Interviewer: An aspartate sits in a loop between a helix and a strand of our target, the ArnR1-like winged helix-turn-helix domain-containing protein from Nitrososphaera viennensis. The binder is a nanobody, numbered sequentially along its chain.

The target sequence is: MFHSSDAMSSPETRIGYLARVMKVLIENDGITVTNLAMLSRTNHKRCNVLLARLEQRGFVKIRTKGKRRYVILTERGTTFARRVVEVSQLQFWLCA

The starting nanobody is: QVQLVESGGGLVQAGGTLKLSCAASGSISGFHRMAWYRQAPGKQRELVASIFLSGATIYADSVKGRFTISKDNAENTLYLRMNSLKPEDTAVYYCKAIRDAGDLFYAYWGQGTQVTVSS

In silico complex, binder last:
């Protein structure tokens, strides 16, 4: 009723989504949450859920300046992000 | 408030080497990240390399194995050593630094230095 978890819980959809967000973060130093969501082709709600999980694990820092929220990859988060993107590319090659 | 000034650009033949410097007017020892970006005429500015406070580095695929980013905290200077230069490396190169001071976040940009690689 509030949301169907079937489409949101797809393993392929989760991995692809994570990789899109990680790639944007690697390439865009200090991006706003709005621009991150736009370039990752997602919405604010879904993006904020992921960001909260990443922040809790020390992969990103979220900084507020005025009305804007900015996302900074930590060193740990950068290592993680590179691995995710690499795994996503390998999965593509295996399944093509 | 920190000023960043790039130097070391110039004209070089393909296959050549340049070393860019980015001198900071203050301490760089606390910067979360420093980086080199470049912008060729008519193109968007792109990341070339980043270095974190710890010394960990990231490189764009197009420059891996040819470029080396480094910093010297004692001299408050960021470097980019560029080997095996190609005409497609021709661009204005910019220094960027991010300071993350808890609730405050600052981004600083230099004015750029021109690198021209002739065939």
């Amino acid at each position: 009723m509030f949301h169907s978890s079937d489409a949101m819980s797809s393993p392929e959809t989760r991995i692809g989504y994570l990789a899109r967000v990680m790639k944007v973060l690697i390439e865009n130093d200090g991006i706003t949450v709005t621009n991150l969501a736009m370039l990752s082709r997602t919405n604010h709600k879904r993006c904020n859920v992921l960001l909260a999980r990443l922040e809790q694990r020390g992969f990103v820092k979220i900084r507020t300046k005025g009305k804007r929220r900015y996302v900074i990859l930590t060193e740990r988060g950068t290592t993680f992000a590179r691995r995710v993107v690499e795994v996503s590319q390998l999965q593509f090659w295996l399944c093509a | 408030q920190v000023q960043l000034v790039e130097s070391g650009g110039g004209l070089v033949q393909a296959g050549g080497t340049l070393k860019l410097s980015c001198a900071a007017s203050g301490s760089i020892s606390g910067f979360h990240r420093m980086a080199w970006y470049r912008q060729a005429p008519g193109k968007q500015r792109e990341l070339v390399a980043s270095i974190f406070l710890s010394g960990a580095t990231i490189y764009a695929d197009s420059v891996k194995g040819r470029f080396t980013i480094s910093k010297d905290n004692a001299e408050n200077t960021l470097y980019l050593r560029m080997n095996s230069l190609k005409p497609e490396d021709t661009a204005v190169y910019y220094c960027k630094a991010i300071r993350d001071a808890g609730d405050l976040f600052y981004a600083y940009w230099g004015q750029g230095t021109q690198v021209t690689v002739s065939s």

What surrounds that aspartate?

Designer: That is the target's D29. The site also includes a helix bearing E75 and T78, and strands bearing K61, R63, K65, Y70 and I72. All the structures and binding effects we discuss come from computer prediction, not laboratory measurement. Each variant is compared with the parent sequence, the best design up to that point.

Interviewer: Estimate whether I58A, in the binder's CDR2, improves, impairs or maintains binding.

Designer: It likely impairs it. I58 rests against the target's T78, and with alanine the complex cannot be placed reliably. A lone methyl group may be too short to cover that part of the helix. I58 stays.

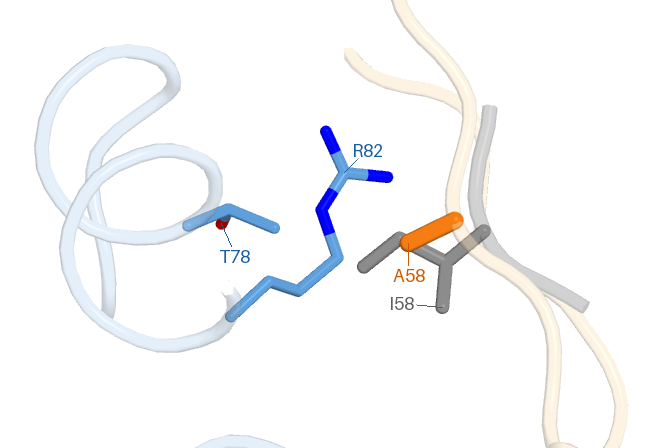
I58A is shown with the target's T78 and R82, with the old side chain in gray, the new one in orange and target residues in blue. Only one of the repeated predictions is pictured each time, with dashes for its possible hydrogen bonds; the text counts only contacts that most of the models share.

Interviewer: Is the A56L variant, also in CDR2, predicted to be a poorer binder than the parent sequence?

Designer: No, a better one. Alanine touches only the target's E75, while leucine reaches T78 too. Elsewhere, the binder's I58 gains contact with I26, its framework Y37 hydrogen bonds to the backbone of E27, and its S54 adds a backbone hydrogen bond to E75. The larger nonpolar side chain seems to seat CDR2 more snugly. A56L enters the parent sequence.

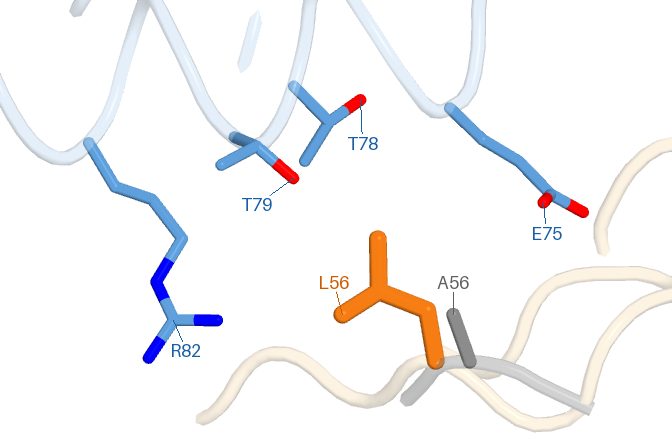
A56L is shown with the target's E75, T78, T79 and R82.

Interviewer: Give a verdict on F52Y in CDR2: tighter, looser or the same?

Designer: Looser, by prediction. Both rings lie against the target's E75 and T78, and the tyrosine hydroxyl adds a hydrogen bond to T78. But the binder's H32 loses its packing with I72, and Y37 loses its bond to E27. Accommodating the hydroxyl may shift the nanobody at a net cost, so F52 remains.

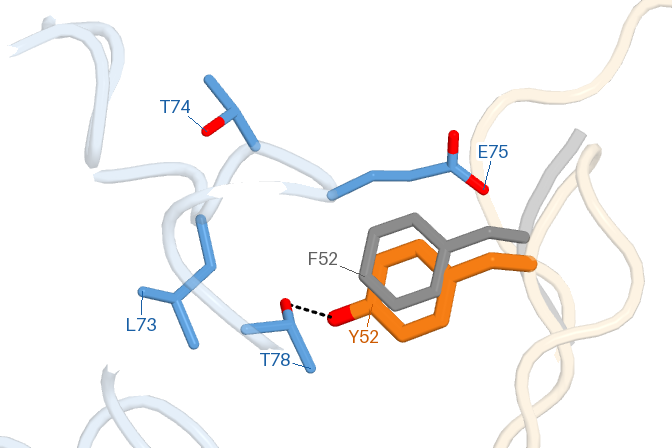
F52Y is shown with the target's L73, T74, E75 and T78.

Interviewer: What do you estimate for S54K, in the same loop?

Designer: It likely maintains binding. Serine hydrogen bonds to the target's E75 through both backbone and side chain. Lysine keeps the backbone bond and leans on E75, but forms no salt bridge despite the opposite charges. The parent sequence keeps serine.

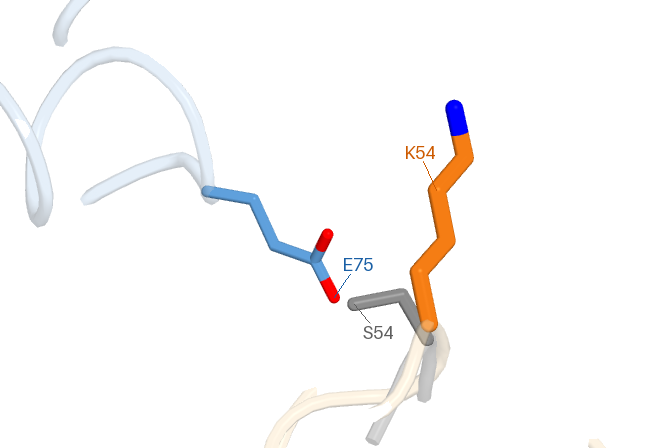
S54K is shown with the target's E75.

Interviewer: Does R33I, in CDR1, make a poorer binder?

Designer: Yes, it is predicted to. Arginine forms a salt bridge with the target's D29 and a hydrogen bond to the backbone of I26, whereas isoleucine merely sits against D29. Some contacts appear elsewhere, but the binder's D100 comes off I72 and its F105 loses a backbone bond to K65. A nonpolar group is probably a poor neighbor for the carboxylate. The replacement is dropped.

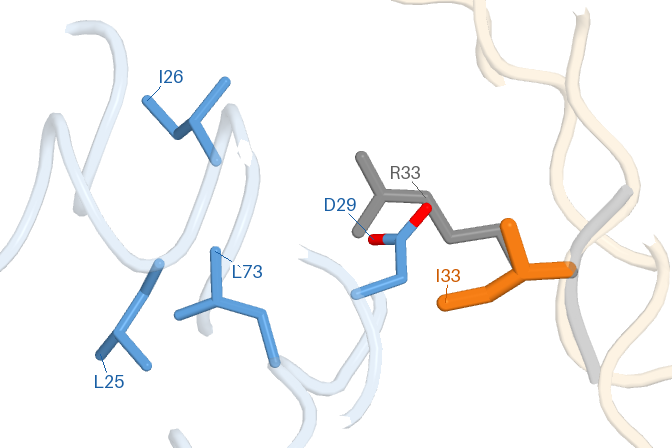
R33I is shown with the target's L25, I26, D29 and L73.

Interviewer: And your verdict on F105Q, in CDR3?

Designer: Much looser, as modelled. The phenylalanine lies against the target's R63, Y70 and I72, while its backbone hydrogen bonds to K65. With glutamine, no dependable binding arrangement emerges. A flexible polar amide presumably cannot replace a broad ring on that strand surface. F105 stays.

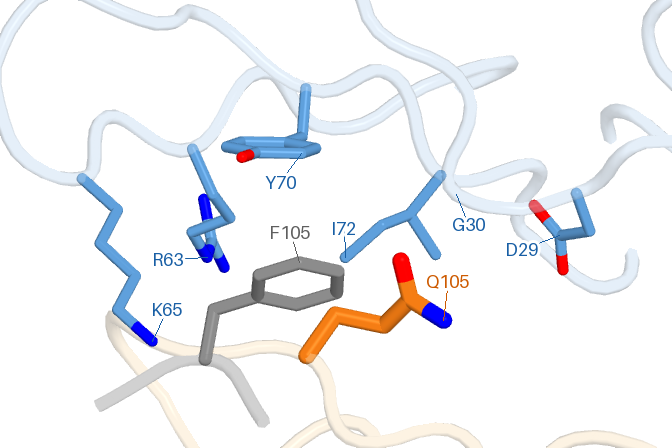
F105Q is shown with the target's D29, G30, R63, K65, Y70 and I72.

Interviewer: Estimate the effect of R33W in CDR1.

Designer: It likely impairs binding severely. Arginine's links to the target's D29 and I26 give way to a complex with no trustworthy orientation. Tryptophan is probably too bulky and rigid here, and it brings no charge to pair with D29. The parent sequence is unchanged.

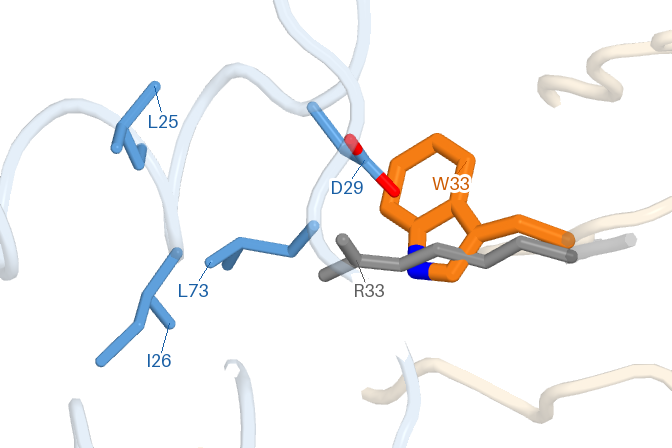
R33W is shown with the target's L25, I26, D29 and L73.

Interviewer: Is the F52L variant in CDR2 a poorer binder?

Designer: No, it is predicted to be better. Leucine covers the target's E75 and T78, as phenylalanine does. The binder's R33 gains a hydrogen bond to T78 and the backbone of L53 gains one to E75, although F105 loses its bond to K65. Given the tyrosine result, I infer that a nonaromatic side chain fits this helix more easily. F52L is carried forward.

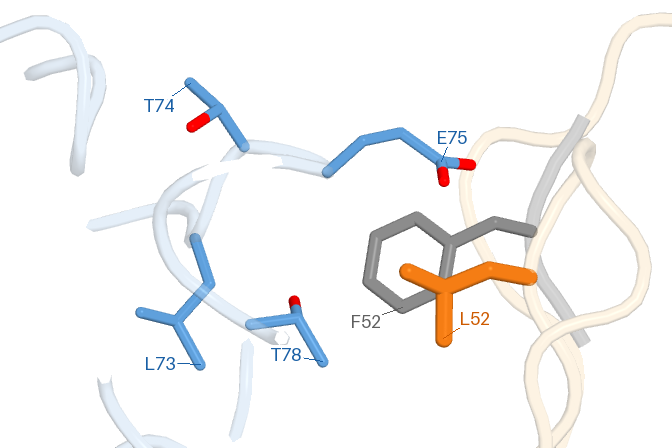
F52L is shown with the target's L73, T74, E75 and T78.

Interviewer: Tighter, looser or the same for D100G, in CDR3?

Designer: The prediction is looser. The aspartate forms salt bridges with the target's K61 and R63 and touches I72. Glycine makes no lasting contact, and the binder's L53 also loses its bond to E75. The basic patch is left without its acidic partner, and the loop may become floppier. D100 is retained.

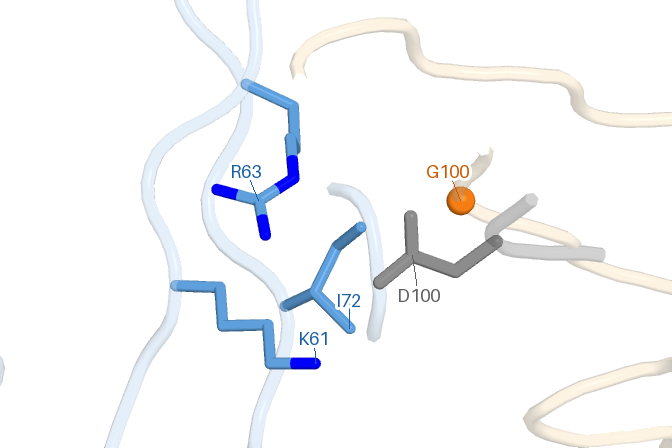
D100G is shown with the target's K61, R63 and I72.

Interviewer: Would you estimate that R33S in CDR1 improves, impairs or maintains binding?

Designer: It likely improves it. Serine trades arginine's salt bridge with the target's D29 and hydrogen bond to T78 for a hydrogen bond to D29. The binder's F105 regains its backbone bond to K65, while G102 loses one to R63. Taken with isoleucine and tryptophan, this suggests the position wants a polar partner for D29 and benefits from compactness, though those variants have a different residue at 52. R33S joins the parent sequence.

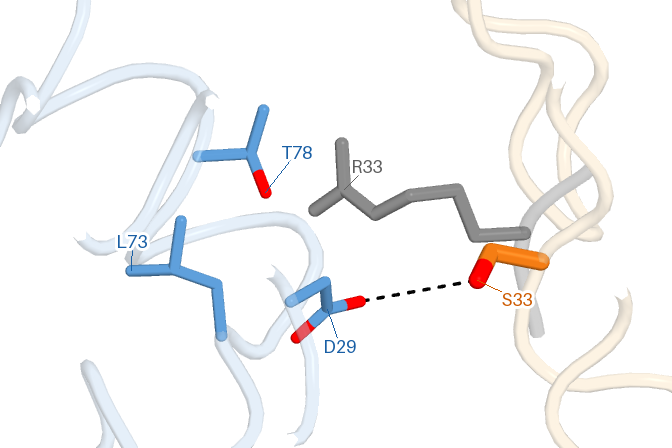
R33S is shown with the target's D29, L73 and T78.

Interviewer: Does L52K, in CDR2, give a poorer binder?

Designer: No, an equivalent one in the prediction. Lysine's long carbon chain preserves leucine's contact with the target's E75 and T78, and its tip adds a salt bridge to D29. The cost of pulling those charges out of water may cancel the gain. Leucine stays.

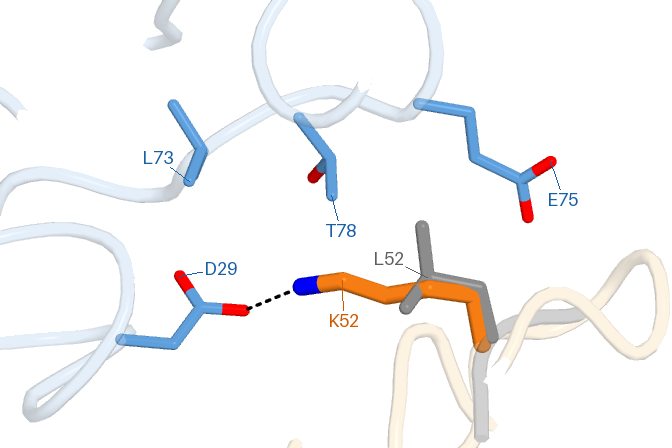
L52K is shown with the target's D29, L73, E75 and T78.

Interviewer: What is the verdict on S54R and L56P together in CDR2?

Designer: Looser binding is expected. Serine's hydrogen bonds to the target's E75 disappear, and arginine only grazes it. Proline still meets T78, as leucine does, but the binder's L52 slips off E75. Proline could distort the loop, or arginine could fit badly; this variant cannot separate the two. Neither is kept.

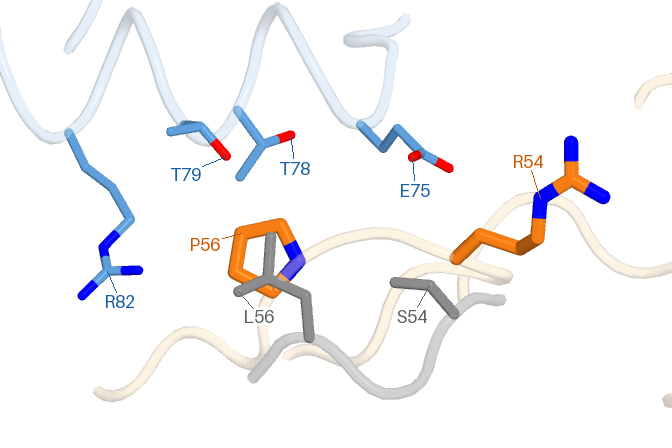
S54R and L56P are shown with the target's E75, T78, T79 and R82.

Interviewer: Estimate what S54G does on its own.

Designer: It likely maintains binding. Glycine gives up the side-chain hydrogen bond to the target's E75 but preserves the one from the CDR2 backbone. As with lysine, the serine hydroxyl appears dispensable. With nothing gained, S54 remains.

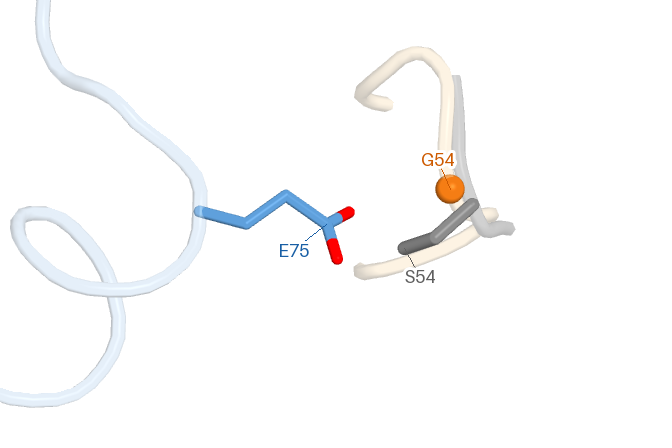
S54G is shown with the target's E75.

Interviewer: Is the I58Y variant, in CDR2, poorer than the parent sequence?

Designer: No, it is modelled as equivalent. Isoleucine contacts the target's I26 and T78. Tyrosine keeps I26 and swaps T78 for R82, which the binder's L56 now touches as well. Alongside the alanine result, this suggests that bulk matters more than exact shape here. Isoleucine is kept.

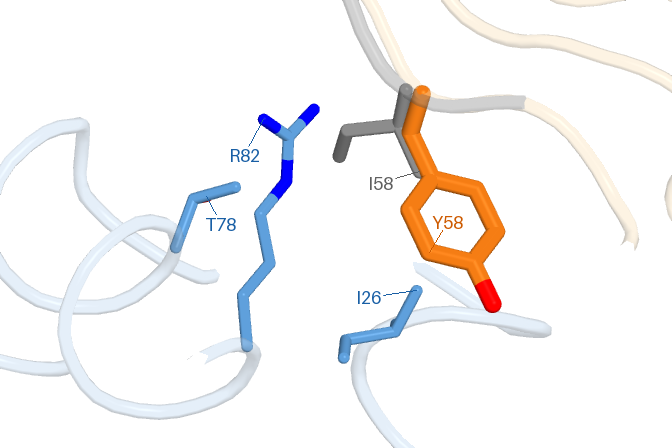
I58Y is shown with the target's I26, T78 and R82.

Interviewer: Give a verdict on L53A in CDR2 combined with A107V in CDR3.

Designer: Tighter, according to the prediction. L53 only brushes the target's E75, and alanine there has no persistent contact. A107 has none either, and valine just reaches the target's G30. The binder's S54 even loses its backbone bond to E75. These contacts do not explain the gain, and neither replacement can be credited alone. Both enter the parent sequence.

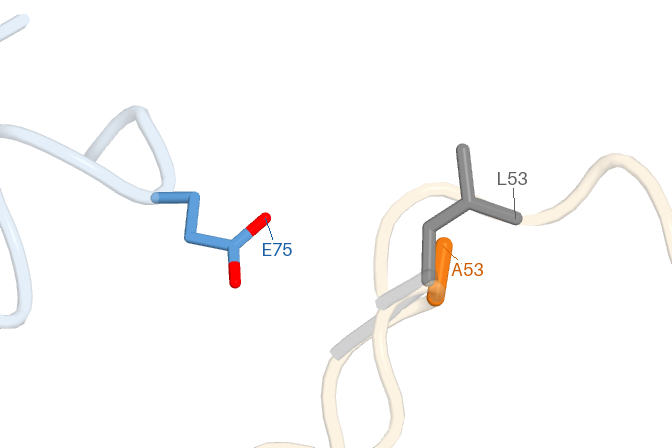
L53A is shown with the target's E75.

Interviewer: What is your estimate for L52M in CDR2?

Designer: It likely maintains binding. In this parent sequence, leucine rests against the target's E75, while methionine spreads over T74, E75 and T78. The wider contact brings no clear advantage, perhaps because a more flexible chain costs more to hold still. Leucine remains.

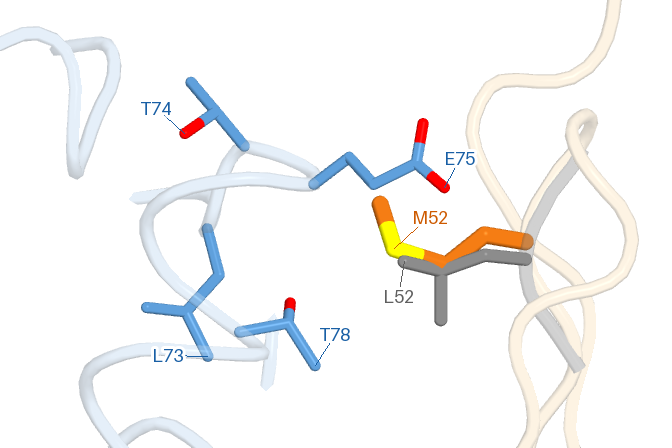
L52M is shown with the target's L73, T74, E75 and T78.

Interviewer: Which design comes out best overall?

Designer: The one carrying R33S, F52L, L53A, A56L and A107V. It is predicted to bind far better than the starting nanobody, and its interface is modelled with confidence.

Its sequence is: QVQLVESGGGLVQAGGTLKLSCAASGSISGFHSMAWYRQAPGKQRELVASILASGLTIYADSVKGRFTISKDNAENTLYLRMNSLKPEDTAVYYCKAIRDAGDLFYVYWGQGTQVTVSS

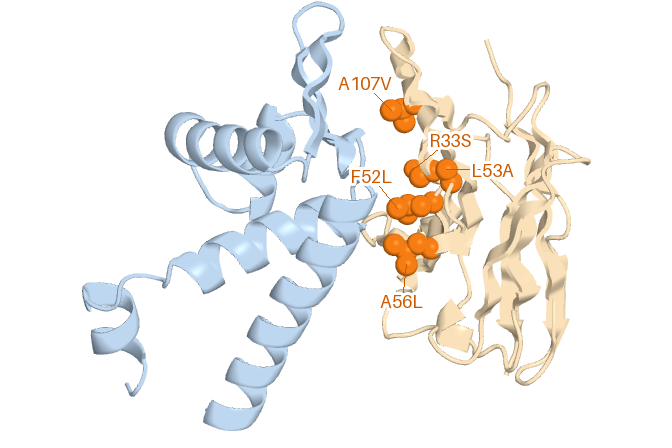
The final complex is shown with the target in pale blue, the binder in pale orange and the side chains that differ from the start as orange spheres.

Interviewer: So what does this target want from a binder?

Designer: On the target's strands, the predictions favor an aromatic ring at binder position 105 against R63, Y70 and I72, and an acid at 100 to pair with K61 and R63. Around the target's D29, they favor a small polar residue at 33. In the final model, the binder's H32 and K96 supply hydrogen bonds to D29, and framework residues Y37 and L47 meet the target's E27, though none of those four is varied.

Along the E75 and T78 helix, they favor leucine at binder position 56, a sizable side chain at 58, and a nonaromatic one at 52, where leucine, methionine and lysine do about equally well. Position 54 accepts serine, glycine or lysine, and alanine at 53 with valine at 107 is favored as a pair.

They disfavor isoleucine or tryptophan at 33, tyrosine at 52, alanine at 58, glycine at 100, glutamine at 105, and arginine at 54 combined with proline at 56. An extra hydrogen bond or salt bridge is no guarantee of better predicted binding, so judge each replacement by what happens across the whole interface.